The target is the P27 family phage terminase small subunit from the Terrabacteria group.

Target sequence: MEKTKINIEYLRLKSLFSSVDETKTELVDSLIQQAAFMKVELGILQNQIRIHGAVQVSSKGAQRQTEAAKYYTKLVNSYGTVIKTLNSIMGKNIIDEDDEFDKFIGRMSE

Starting minibinder sequence: SNHPARARAFAESGATEPELDRLWKRHAGVVRSAAVKYLLNPRPEVGDRAIGFLRMYLREKGLSPAETSVFADRVADLLDI

Predicted complex (target, then binder):
């Protein structure tokens, strides 16, 4: 089941990040594979956090992050770095369109 | 999945697969920009707005409503929105 989800995510990301010159094809494919694995793991960790909570509370009220919450925080940062690296390899030539999208998303967040 | 949504939108568009592939490649940058914003912040409202912006952008670039729906549906399917 998880191999199937990882392959589905790999194909999704490949469709988004597939147009590179041949000198970068292997690097991009490796990053896509990493991102797909990370995305599936993030989903698993989100479910664990939903079930067990992000914080453990002792009988005296002390609070700690669960191991799932700790790993989730690290993994989401690493995933974001991989996605940003992929975007940097691909997309610097689309600055005007990216600016319009950023402005549009910013307006909707208000 | 990707394939059912793509097949339906493609059939409804009346376009050939090579024509859609060329359009996809031409607009790949904005599609990717929209997708990346959602991938980095996967809240439902961000996804909806990304798809809405993509529709508006593609219509301004001259795509028909049917062609625009093909791309928007494909991106939404790719992002599991």
């Amino acid at each position: 089941m998880e191999k199937t989800k990882i392959n589905i995510e790999y194909l999704r990301l490949k469709s988004l990040f597939s147009s590179v010159d041949e000198t970068k094809t292997e690097l991009v494919d490796s990053l896509i594979q990493q991102a797909a694995f990370m995305k599936v793991e993030l989903g698993i960790l989100q479910n664990q956090i939903r079930i067990h909570g992000a914080v453990q509370v002792s009988s005296k009220g002390a609070q700690r992050q669960t191991e799932a919450a700790k790993y989730y925080t690290k993994l989401v940062n690493s995933y974001g770095t991989v996605i940003k690296t992929l975007n940097s390899i691909m997309g610097k030539n689309i600055i005007d369109e990216d600016d319009e999208f950023d402005k549009f998303i910013g307006r909707m967040s208000e | 999945s990707n394939h059912p949504a793509r097949a339906r939108a493609f059939a409804e568009s009346g376009a050939t697969e090579p024509e859609l592939d060329r359009l996809w490649k031409r607009h790949a940058g904005v599609v990717r920009s929209a997708a990346v914003k959602y991938l980095l912040n996967p809240r439902p409202e961000v996804g909806d707005r990304a798809i809405g912006f993509l529709r508006m952008y593609l219509r301004e670039k001259g795509l028909s409503p049917a062609e625009t729906s093909v791309f928007a549906d494909r991106v939404a399917d790719l992002l599991d929105i």

Every structure and every effect on binding described here is a computational prediction, not a measurement.

## Candidate 1: V30A

In predicted binding, the V30A variant is essentially unchanged. On the binder's second helix, V30 rests against target E97. Alanine keeps that contact and also meets target F101, while binder K37 loses its hold on that ring. The rearrangement brings no clear advantage, so the starting design remains the baseline.

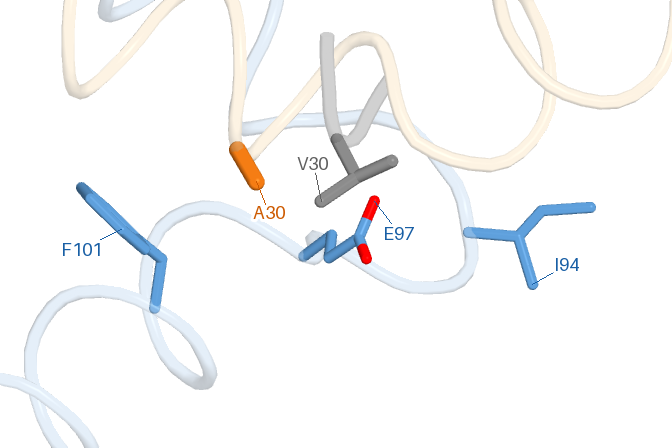
V30A beside target I94, E97 and F101, with the old side chain in gray, the new one in orange and target residues in blue. These views use one predicted model apiece and draw its polar contacts as dashes; a bond that most other predictions lack is treated as absent in the text.

## Candidate 2: N2H

Calculations indicate that N2H is neutral toward complex formation. Position 2 lies in a loop at the binder's N-terminus, where neither asparagine nor histidine touches the target consistently, which probably explains the indifference. The edit is not kept.

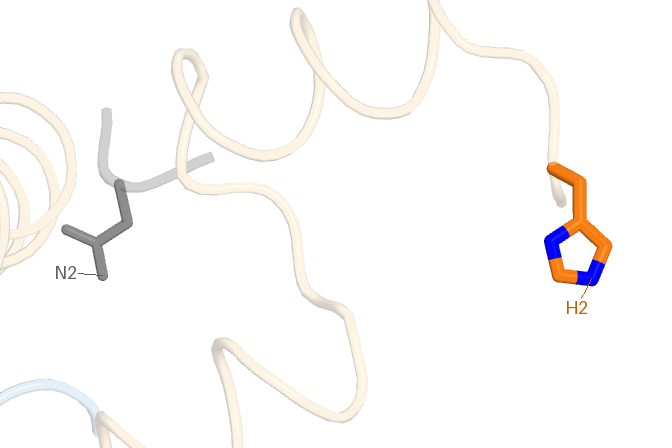
N2H, with the old binder overlaid on the new pose and no target residue near enough to draw.

## Candidate 3: N2E, V30H, A35I

The binder carrying N2E, V30H and A35I falls far below the baseline in predicted binding. It cannot be placed reliably on the target, so its new contacts are unknown. In the baseline, binder V30 meets target E97 and binder A35 sits against target L16. Larger side chains might crowd these helix 2 sites, but no single edit can be blamed.

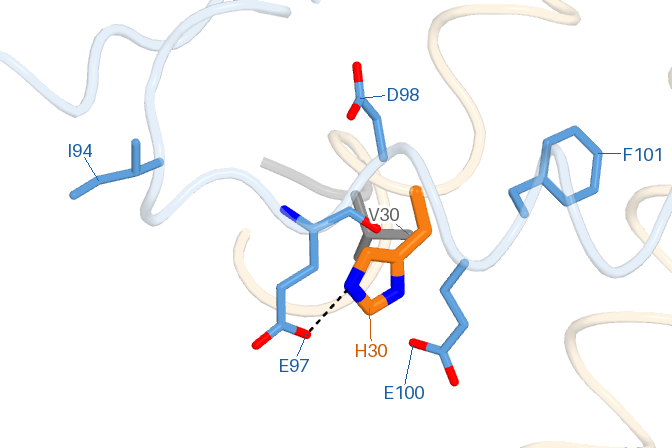
V30H among target I94, E97, D98, E100 and F101.

## Candidate 4: R32Y, G52F, Y57R

Following R32Y, G52F and Y57R, modelled binding is reduced, and the binding geometry becomes uncertain. Binder R32 had laid its long side chain against target F17 and M90, a fit that a rigid ring may not reproduce. G52 and Y57, on binder helix 3, had little or no target contact, although replacing them could disturb the fold. The baseline stands.

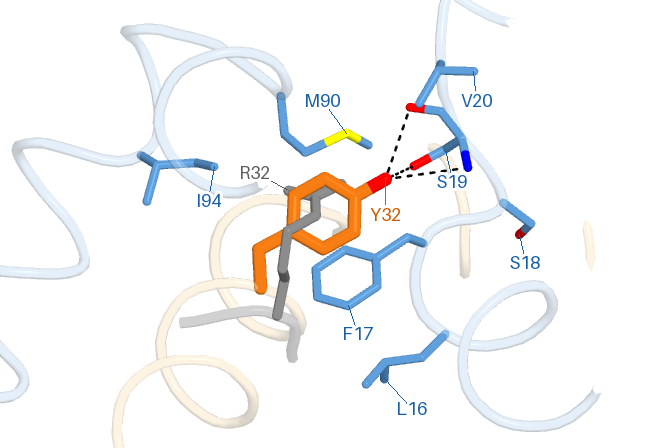
R32Y near target L16, F17, S18, M90 and I94.

## Candidate 5: F53L

The F53L mutant is classed as neutral in predicted affinity. On binder helix 3, F53 contacts target F101. Leucine preserves this and also touches target I105 and M108, suggesting that a hydrophobic side chain serves here without being aromatic. The baseline keeps F53.

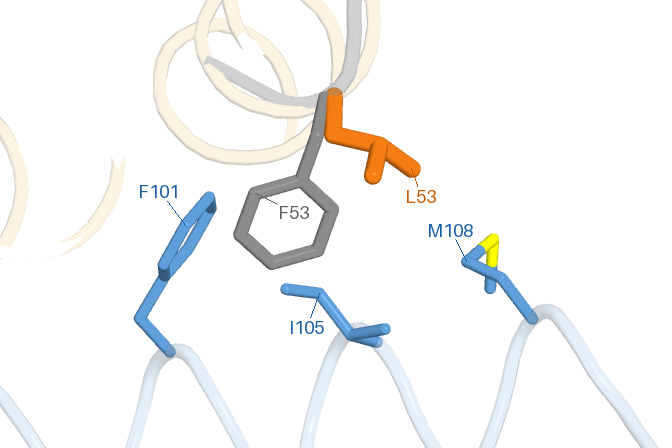
F53L with target F101, I105 and M108, the old binder superimposed on the new pose.

## Candidate 6: R49I

As for binding, the R49I variant is expected to be about the same. R49, on binder helix 3, only grazes target S109, whereas isoleucine settles against hydrophobic target F101 and M108. Meanwhile, binder K37 switches its salt bridge from target D102 to D98, and binder V30 and A34 lose packing. Gains and losses may cancel, and the edit is set aside.

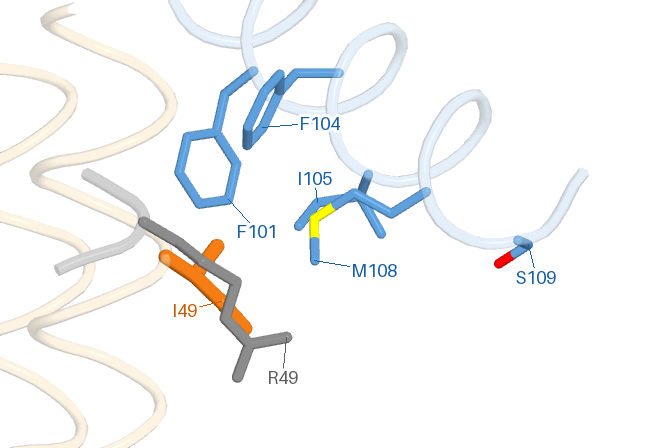
R49I alongside target F101, F104, I105, M108 and S109.

## Candidate 7: V36M, L39F, Y57F

Calculations suggest that V36M, L39F and Y57F together neither favor nor disfavor complex formation. Binder M36 keeps target I83 and N87 but loses F17. Binder F39 adds target Y79 and G80, and binder F57 lies against target E100, F101 and F104. The binder shifts, however, and its L40 leaves target G80 and I83. The edits seem merely to redistribute packing, and none is retained.

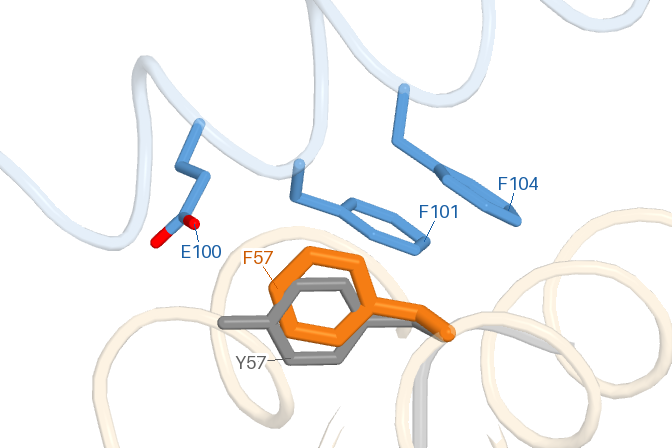
Y57F with target E100, F101 and F104, the old binder overlaid on the new pose.

## Candidate 8: L78Q

The binder carrying L78Q outperforms the baseline in predicted binding. On binder helix 4, leucine had pressed against target R12 and L16, while glutamine only brushes target R12 and S15. Binder W24 and L79 now pack against target L16 instead, so the benefit may come from how these neighbors settle in this particular sequence. This candidate becomes the baseline.

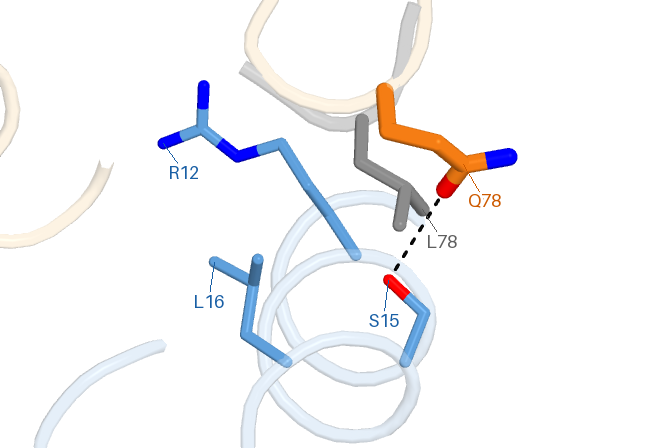
L78Q next to target R12, S15 and L16.

## Candidate 9: R32N, V36R, D80E

After R32N, V36R and D80E, computed binding drops sharply, with no dependable model of the complex. Binder V36 had nestled among target F17, I83 and N87, a largely nonpolar site likely to resist a long, charged arginine. Asparagine at binder position 32 may be too short to span target F17 and M90. Binder D80, in a loop, had only skimmed target R12. All three edits are dropped.

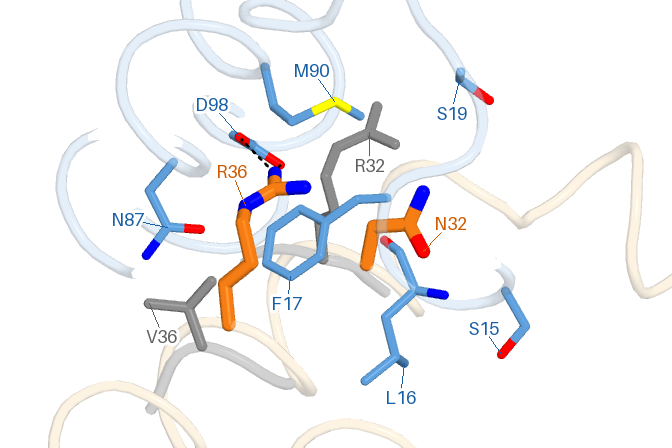
V36R and R32N near target L16, F17, N87 and M90.

## Candidate 10: R32H, L79F

The double mutant with R32H and L79F is predicted to be strongly affinity-reducing, and its placement is unresolved. Histidine lacks the reach of binder R32, while phenylalanine could upset the fit of binder L79, which touches target L16 and forms a backbone hydrogen bond with target R12. Either edit could be responsible, and neither is kept.

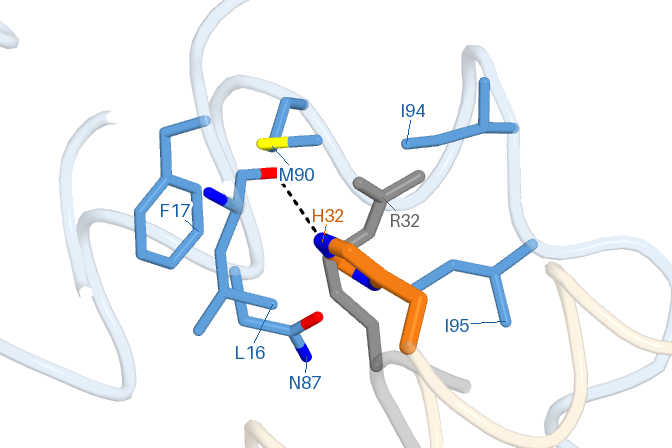
R32H amid target L16, F17, N87, M90, I94 and I95.

## Candidate 11: V31M, L54Y

In modelled binding, the variant with V31M and L54Y is severely impaired. Binder V31, on helix 2, had lightly touched target L16, as binder L54, on helix 3, had target F101. Light contact need not mean spare room, although without a trustworthy new structure, crowding is only a guess. The baseline is unchanged.

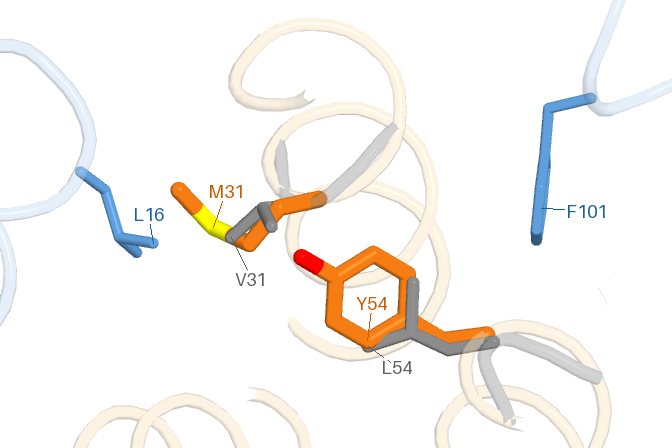
V31M and L54Y with target L16 and F101.

## Candidate 12: L40W

Calculations indicate that L40W strongly disfavors complex formation, leaving no convincing bound arrangement. L40, on binder helix 2, fits against target G80, I83 and K84. Glycine offers a shallow hollow on a helix surface, which plausibly accepts leucine but not tryptophan's broad rings. Here the loss belongs to one edit, and L40 stays.

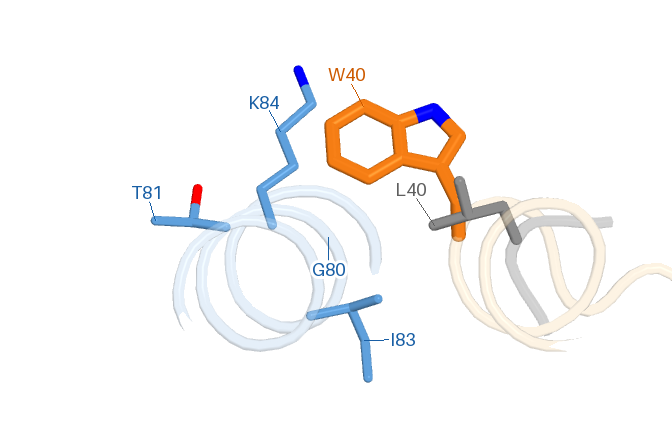
L40W facing target G80, T81, I83 and K84.

## Candidate 13: V30Y, L39V

With V30Y and L39V, the binder is predicted to bind far less well than the baseline, and cannot be positioned with confidence. In the baseline, binder V30 contacts target F101, and binder L39 bridges target L13 and I83. Tyrosine may be too large for the first site, or valine too short for the second. Both are discarded.

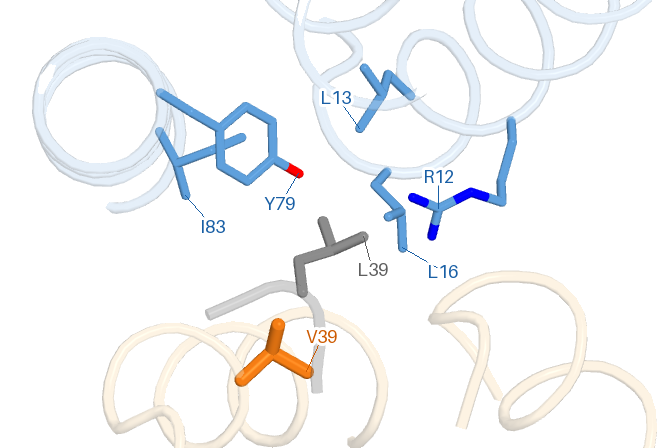
L39V surrounded by target R12, L13, L16, Y79 and I83.

## Candidate 14: A34M, K61V

Following A34M and K61V, predicted binding is enhanced. On binder helix 2, A34 had packed against target F101, whereas methionine only grazes target I95 and F101. On helix 3, K61V gives up a salt bridge to target E100 and leaves no steady contact.

These local changes do not explain the gain. It may come from a shift of the whole binder, which brings its V30 onto target I95 and lets its S33 hydrogen-bond to target D96. Both edits enter the baseline, with their separate contributions unknown.

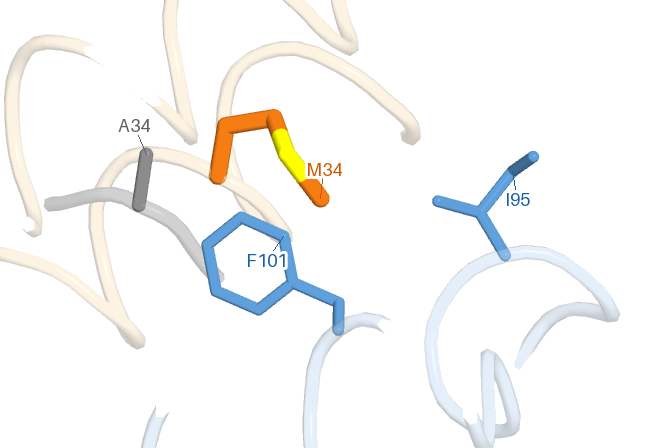
A34M beside target I95 and F101.

## Candidate 15: V30A, F71V

The mutant combining V30A and F71V is computed to be strongly affinity-reducing. The binder shifts, and its residue 30 moves from target I95 to F101. Binder R32 and M56 gain contacts, but binder W24 loses target S15 and L16, and binder S33 loses target D96. Position 71, on binder helix 4, has no steady target contact with either side chain, so any effect there is presumably indirect. The baseline holds.

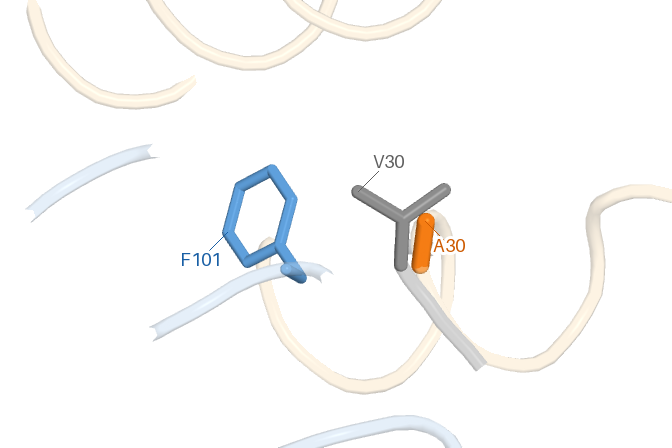
V30A and target F101, with the old binder superimposed on the new pose.

## Candidate 16: V30A, Q78L

In predicted binding, the variant with V30A and Q78L is impaired. Binder A30 only skims target N93 and I95, where valine had packed against I95. Binder L78 sits more closely against target R12, S15 and L16 than glutamine did, but binder W24 loses target L16. The losses appear to outweigh the added packing, and this pair is not adopted.

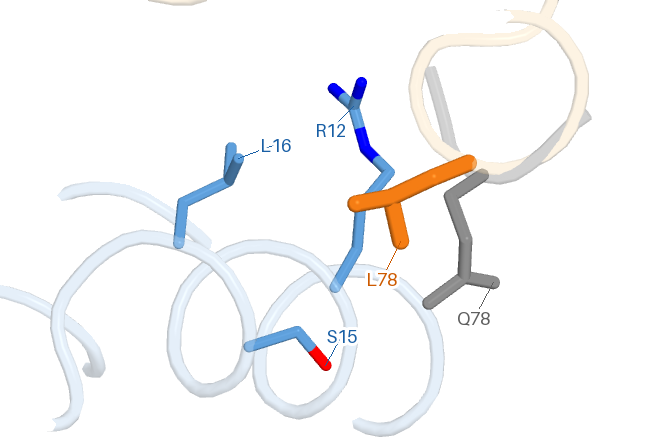
Q78L near target R12, S15 and L16.

## Candidate 17: V46Y, R49Y, Y57F

By calculation, V46Y, R49Y and Y57F heavily disfavor complex formation, and no reliable structure emerges. Along binder helix 3, V46 had met target I105 and M108, R49 target F101 and F104, and Y57 target I95. Since Y57F was tolerated in candidate 7, the bulky tyrosines are the likelier culprits, though the background differs. The baseline stays.

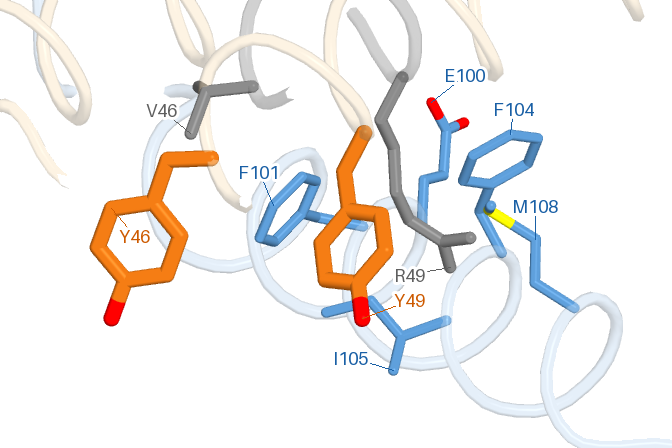
R49Y and V46Y with target E100, F101, F104, I105 and M108.

## Candidate 18: V30A, F71V, Q78L

The binder carrying V30A, F71V and Q78L surpasses the baseline in predicted binding. Binder L78 packs against target R12, S15 and L16 and takes over the backbone hydrogen bond to R12 from binder L79. Binder V31 gains target L16, and binder R32 hydrogen-bonds to target N87, although binder W24 loses target L16 and binder S33 loses target D96. Binder A30 only brushes target I95, and V71 makes no steady target contact.

Adding Q78L to candidate 15, or F71V to candidate 16, thus turns a predicted loss into a gain. The edits appear to depend on one another, perhaps because a smaller residue 71 lets helix 4 settle differently. All three are carried forward.

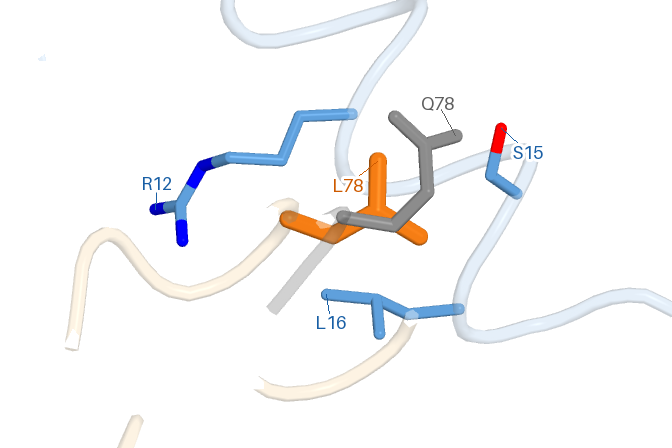
Q78L against target R12, S15 and L16.

## The resulting design

Candidate 18 is the best overall, with predicted binding far better than that of the starting design. It differs from the start by V30A, A34M, K61V and F71V, with position 78 back to leucine.

Final sequence: SNHPARARAFAESGATEPELDRLWKRHAGAVRSMAVKYLLNPRPEVGDRAIGFLRMYLREVGLSPAETSVVADRVADLLDI

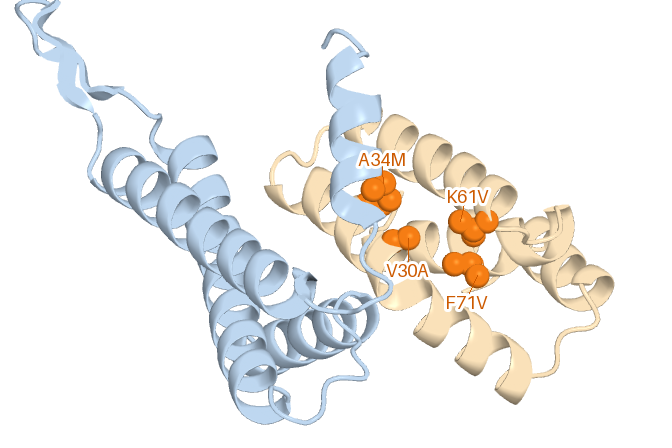
The whole final complex, with the target in pale blue, the binder in pale orange and side chains that differ from the start as orange spheres.

## What this target wants

The predictions favor an interface built on binder helix 2, with small to medium hydrophobic side chains. Binder V31 and A35 meet target L16, while binder V36, L39 and L40 cover the surface around target F17, G80 and I83. Arginine suits binder position 32, where it both packs against target F17 and M90 and hydrogen-bonds to target N87.

On one flank, binder K37 pairs its positive charge with target D102, and phenylalanine or leucine at binder position 53 covers target F101. On the other, binder W24 hydrogen-bonds to target S15 and S18, and binder L78 lies against target R12, S15 and L16. Leucine is favored there alongside A30 and V71, whereas glutamine does better in the starting sequence.

The predictions argue against tryptophan at binder position 40. Less certainly, because the edits came in groups, they discourage replacing R32, placing a charge at 36, shortening L39, enlarging residues 30, 31 or 35, and putting tyrosine at 46, 49 or 54. They also favor judging edits in combination, since extra contacts alone do not reliably improve modelled binding.